# A nanobody against a YybH family protein from Edaphobacter aggregans

The binder, a nanobody, covers a patch of this YybH family protein made mostly of beta strands and bordered by a helix, a short loop and the C-terminal tail. All structures and binding effects described here come from computer prediction, not laboratory tests.

Target: MHAKLPEEVDSLFFEAMNQGDIDAAVAFHEPTARWLQQSGKIISGLPDIRTELLGFLALKPKFTAEITALASGDENVALTRSTWSLMGTDANGQPVTMGAKSTEVVRRQSDGTWLFAIIAPGAD

Starting nanobody: QVQLVETGGGLVQAGGSLRLSCAASGSDFIRYVMGWFRQAPGKEREFVATINPRGSSTYYADSVKGRFTISRDNGKNMVYLQMHSLKPEDTAIYYCAAAPNYWYVTENQYDYWGQGTQVTVSS

The predicted pose of the binder on its target:
Amino acid sequence: MHAKLPEEVDSLFFEAMNQGDIDAAVAFHEPTARWLQQSGKIISGLPDIRTELLGFLALKPKFTAEITALASGDENVALTRSTWSLMGTDANGQPVTMGAKSTEVVRRQSDGTWLFAIIAPGAD
Amino acid sequence: QVQLVETGGGLVQAGGSLRLSCAASGSDFIRYVMGWFRQAPGKEREFVATINPRGSSTYYADSVKGRFTISRDNGKNMVYLQMHSLKPEDTAIYYCAAAPNYWYVTENQYDYWGQGTQVTVSS
């Protein structure tokens, strides 16, 4: 699935994560995407983003999210916001419920689809 | 290292209100997710509420939704729990806690804890 609207980057990404599809989840990111964690740590590029996403997938997560988007006037870039939570299970078999409010920058590609350029979990 | 001190506990009649405060000292308070937990006599400590570093996103246990409000003042390094419509089952020691990334309902994800403040709700 390809995102044809800015908010679809978020929704299709969460669907991929709910299906455990790491390749699809990573594919919603630009090769140069950067992920800013609430701690201030910056994760750059697809290999490091993949590692972070695998950490979430180890929880066998079920994400739910509410998503909004605002595209720039020329519609080449957009701000998306998600309020998301997940339910899952940690390595010790104990239940995990967690979440955040995240902000992303998504960018329109030459083929008219959209990808994450910057991801800030916990940023509003 | 963050040090947390809760205040504002006490005895209150059922249906009443109480506001708990948590003063944080040490480094970098504004980067932490903050939470409130409580422990009633003979029970395990349970999640109450959490708030993200900027104060823009909150999450509540079902048992307190609509009655409790978590907030923070990053200029004063304070976290608050405003409690309304208190019930005897809200009687517990209330703890303030801090975590570095995401909000969690499980206590083992929080790195720093206060020593707690007692809330007693009489019928």

Residues are numbered sequentially along each chain, not by an antibody scheme. Each design makes substitutions in the working design, the best binder so far, and is compared with it.

Design 1. N108I, compared with the working design, is predicted to reduce affinity. Asn108 in CDR3 only grazes the target's Gln94, and the isoleucine variant has no reliable bound structure. So slight a contact does not explain the loss, though a hydrophobic side chain may suit this polar edge poorly.

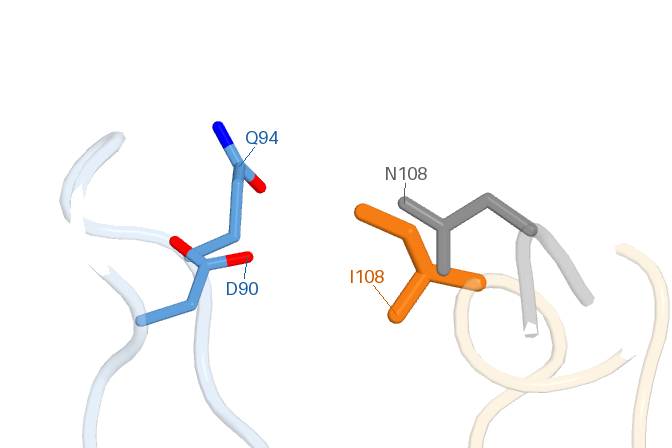
N108I near the target's Asp90 and Gln94, with the old side chain gray, the new one orange and target residues blue. The close-ups each come from a single predicted structure, whose polar contacts are dashed; the discussion ignores those that don't recur across predictions.

Design 2. The way I see it, P53K, R54Y and Y102W together are a predicted loss for binding. In CDR2, Pro53 rests on the target's Gln38 and Arg54 forms a salt bridge with its Asp124. Tyr102 in CDR3 nestles among the target's Phe56, Trp84, Met98 and Pro121. The variant cannot be placed with confidence, and the lost proline, lost charge or larger ring could each be responsible.

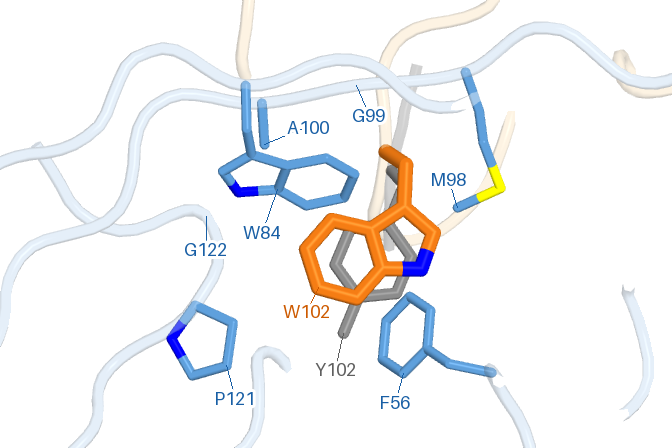
Y102W with the target's Phe56, Trp84, Met98 and Pro121.

Design 3. The Y104N variant is modelled to engage the target about as strongly as the working design. Tyrosine and asparagine both lie against the target's Met98, suggesting that this CDR3 position can manage without an aromatic ring. Tyr104 stays.

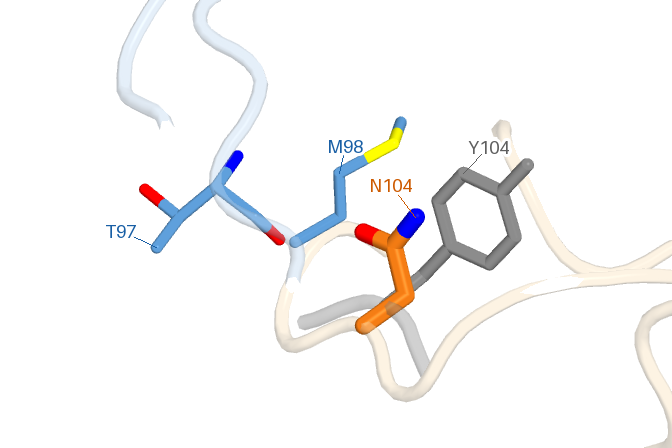
Y104N beside the target's Thr97 and Met98.

Design 4. Predicted consequence of W103F: weakened binding. Trp103 in CDR3 spreads over the target's Ser85, Thr97, Met98 and Gly99, and hydrogen-bonds to the Gly99 backbone through both its main chain and its side chain. Phenylalanine is smaller and lacks the indole NH, which may be why no dependable pose emerges.

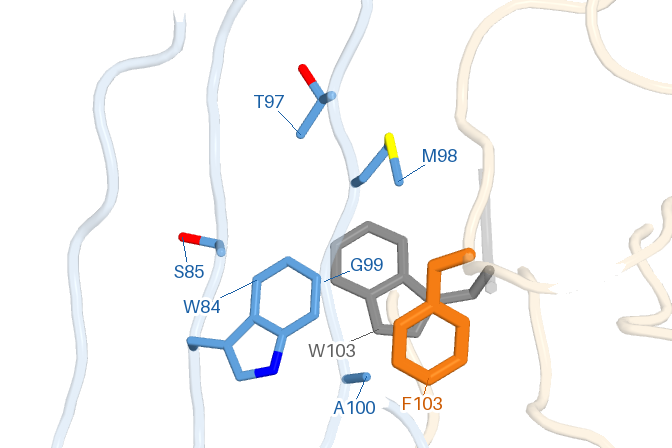
W103F with the target's Ser85, Thr97, Met98 and Gly99.

Design 5. N101G is predicted to roughly preserve affinity. The binder's Asn101, in CDR3, brushes the target's Gln38 and Ser39, while glycine brushes Gln38 and Gly122. The binder's Tyr59 also settles against the target's Thr97. The asparagine seems to contribute little at this stage, but it stays.

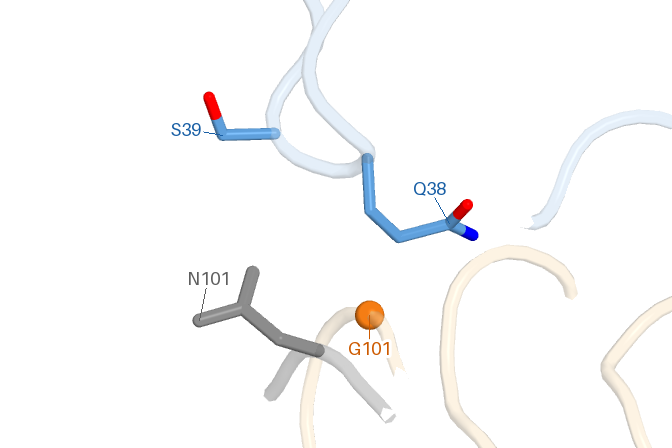
N101G near the target's Gln38 and Ser39.

Design 6. As I read it, V105T is a large predicted gain for binding. Val105 in CDR3 lies against the target's Thr97, and their backbones share a hydrogen bond. Threonine keeps both contacts and adds a side-chain hydrogen bond to the Thr97 backbone. The binder's Asn101 also gains one to the backbone of the target's Gln38. A valine-like shape with a hydroxyl plausibly suits an exposed strand edge. This becomes the working design.

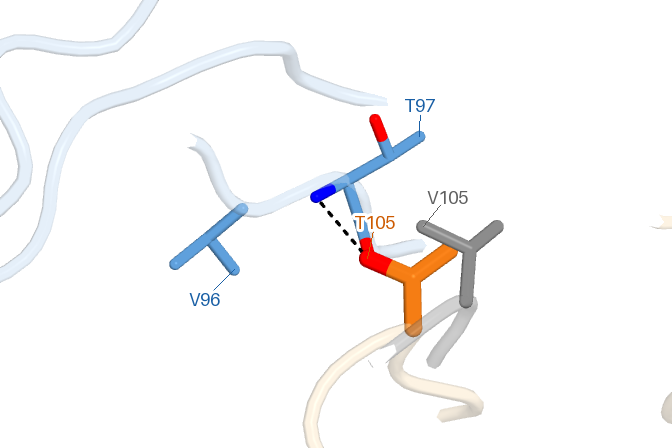
V105T beside the target's Val96 and Thr97.

Design 7. The variant carrying R54F, Y102N and Y104W is computed to engage the target far less strongly than the working design. It has no trustworthy pose. The substitutions remove the charge facing the target's Asp124, take the ring out of the Phe56 and Trp84 cluster, and add bulk beside Met98. Their effects cannot be separated.

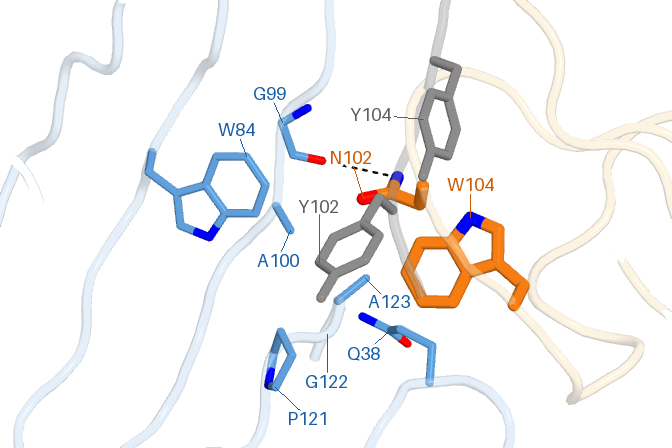
Y102N and Y104W, with target residues including Gln38, Trp84 and Pro121.

Design 8. Predicted consequence of R54Y with Y104F: weaker binding. Phe104 still touches the target's Met98, and Tyr54 still touches its Asp124, but the salt bridge is gone. Since position 104 tolerated asparagine earlier, losing arginine is the likelier cause, though neither substitution is tested alone.

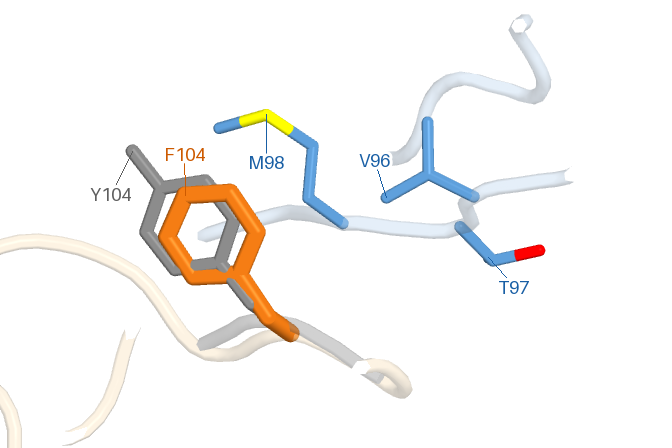
Y104F with the target's Val96, Thr97 and Met98.

Design 9. N52K, compared with the working design, is predicted to reduce affinity sharply. Asn52 in CDR2 hydrogen-bonds to the target's Asp124. Lysine might seem a natural partner for that acid, yet the variant has no confident placement. Its longer side chain may not fit, or may be repelled by the target's nearby Lys101.

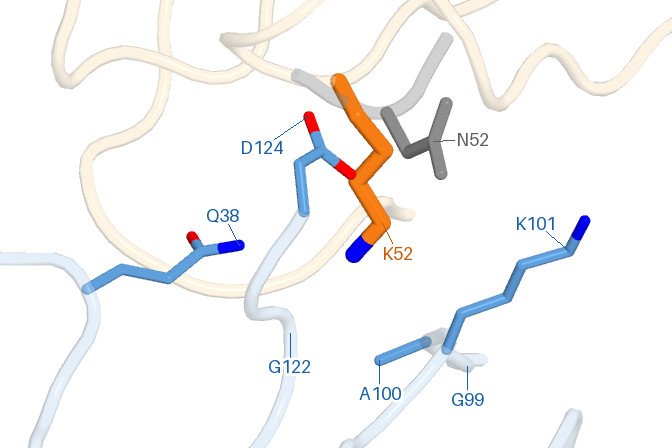
N52K with the target's Gln38, Lys101 and Asp124.

Design 10. To my eye, S57D with A99V is a predicted gain for binding. Asp57 in CDR2 lies against the target's Lys101, as serine did, and may add favorable electrostatics, although no salt bridge appears. Binder position 99 in CDR3 has no steady target contact before or after. Asn52 loses its bond to the target's Asp124 and Tyr102 its contact with the target's Ala100, so the contacts do not account for the gain. Both substitutions enter the working design.

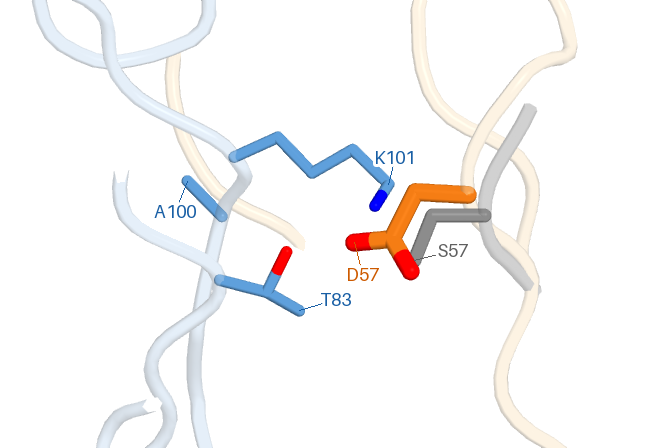
S57D with the target's Thr83, Ala100 and Lys101.

Design 11. The Y102V and T105S variant is modelled to bind far less strongly than the working design. Val102 touches the target's Gln38 and Ala100 in place of Phe56, Trp84, Met98 and Pro121. Ser105 keeps threonine's contacts with the target's Thr97 and adds a hydrogen bond, so the vacated hydrophobic cluster is the likelier culprit. Elsewhere, the binder's Ser56 loses its bond to Asp124, and a new salt bridge from Asp57 to the target's Lys101 does not rescue the design.

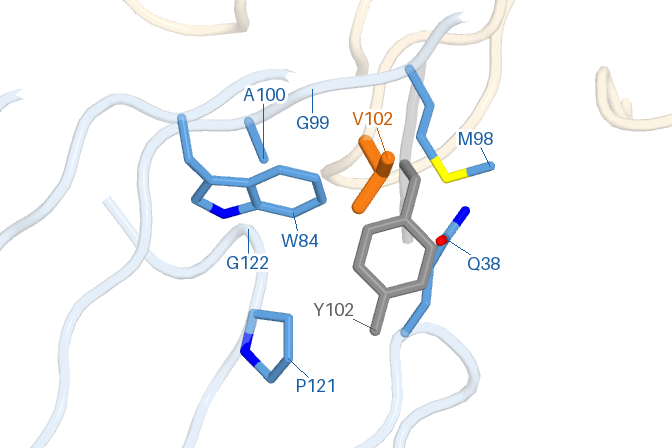
Y102V with the target's Gln38, Trp84, Met98, Ala100 and Pro121.

Design 12. Predicted consequence of R31Q, Y59K and Y104K: greatly weakened binding. Arg31 in CDR1 hydrogen-bonds to the backbone of the target's Gln38 and Ser39, whereas glutamine merely rests on Ser39. Lys59 in CDR2 loses tyrosine's faint contact with the target's Thr97, and Lys104 still touches Met98. The binder's Arg54 and Thr105 also lose some packing. No single substitution can be blamed.

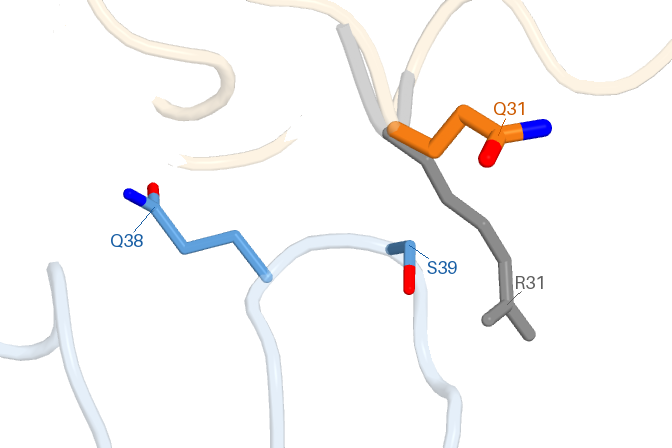
R31Q near the target's Gln38 and Ser39, with the old binder laid onto the new pose.

Design 13. D57E, Y102H and T106M together are predicted to lower affinity greatly. Beforehand, Asp57 meets the target's Lys101, Tyr102 sits in the hydrophobic cluster, and Thr106 in CDR3 lies on the target's Val96. Afterwards, no pose is reliable. A smaller, more polar histidine may serve the cluster poorly, but either lengthened side chain could also interfere.

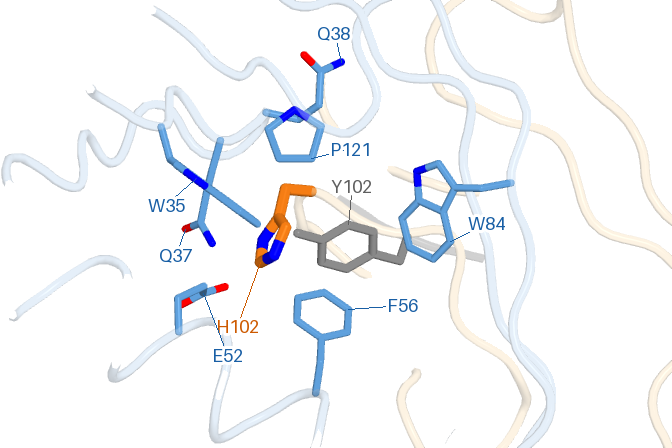
Y102H with the target's Phe56, Trp84 and Pro121, the variant laid onto the earlier design's pose.

Design 14. The way I see it, R31G, S56T and Y59R add up to a predicted gain. Gly31 gives up arginine's hydrogen bonds to the target's Gln38 and Ser39, Thr56 in CDR2 keeps serine's bond to Asp124, and Arg59 has no steady contact. The new contacts arise in CDR3: Tyr104 and Gln109 reach the target's Val96, and Thr106 bonds to its Thr97 backbone, while Thr105 loses its side-chain bond and packing there. This resettling may explain the gain, though which substitution drives it is unknown. All three join the working design.

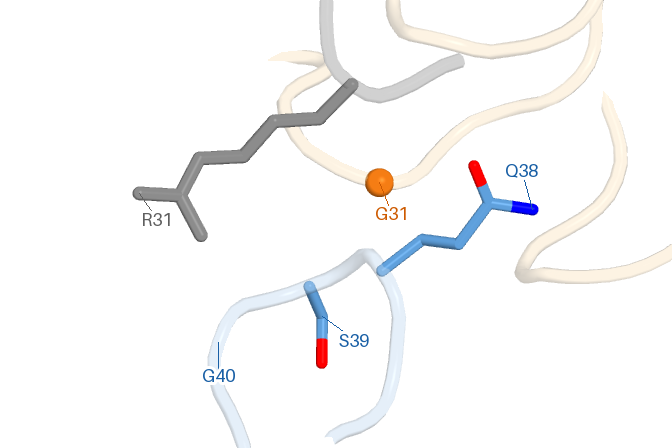
R31G beside the target's Gln38, Ser39 and Gly40.

Design 15. The V33T variant is expected to engage the target about as strongly as the working design. Neither side chain at this CDR1 position makes steady contact with the target, which fits the neutral result. Val33 stays.

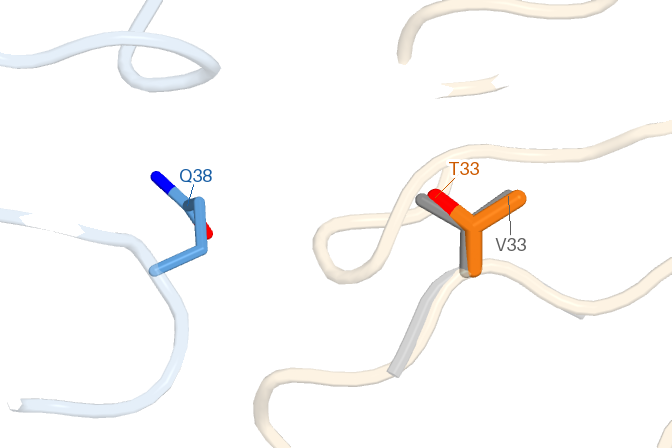
V33T with the target's Gln38.

The best binder overall is design 14, carrying R31G, S56T, S57D, Y59R, A99V and V105T. It is predicted to bind far better than the starting nanobody, with a confidently modelled interface.

Final nanobody: QVQLVETGGGLVQAGGSLRLSCAASGSDFIGYVMGWFRQAPGKEREFVATINPRGTDTRYADSVKGRFTISRDNGKNMVYLQMHSLKPEDTAIYYCAAVPNYWYTTENQYDYWGQGTQVTVSS

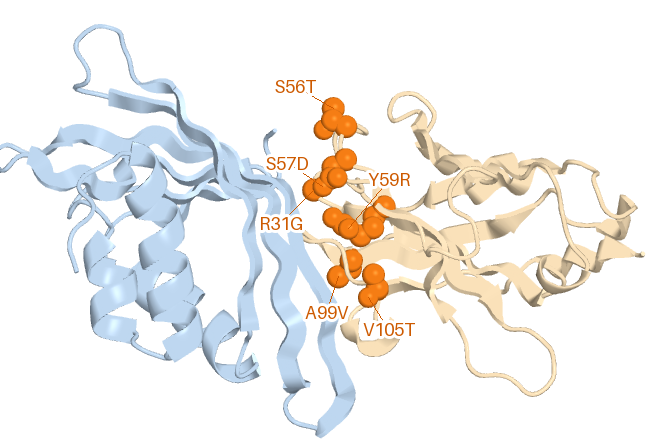
The final complex, with the target pale blue, the binder pale orange and side chains that differ from the start as orange spheres.

The predictions favor an interface carried by CDR3. They favor tyrosine at binder position 102, against the target's Phe56, Trp84, Met98 and Pro121; every design replacing it fares worse, though always alongside other substitutions. At 103 they favor tryptophan, with its broad ring and hydrogen bonds to the target's Gly99. Threonine at 105 gives the clearest single gain, and in the final model both it and Thr106 bond to the backbone of the target's Thr97. Position 104 appears more forgiving.

Around this core, the favored CDR2 has proline at 53 against the target's Gln38, a small hydroxyl side chain at 56 for Asp124, and aspartate at 57 beside Lys101. Arg54 seems worth keeping, although its salt bridge is absent from the final model, whereas Arg31 can be given up in at least one combination. The predictions argue against lysine at 52, phenylalanine at 103, isoleucine at 108, and pulling the aromatic ring at 102 out of its hydrophobic cluster.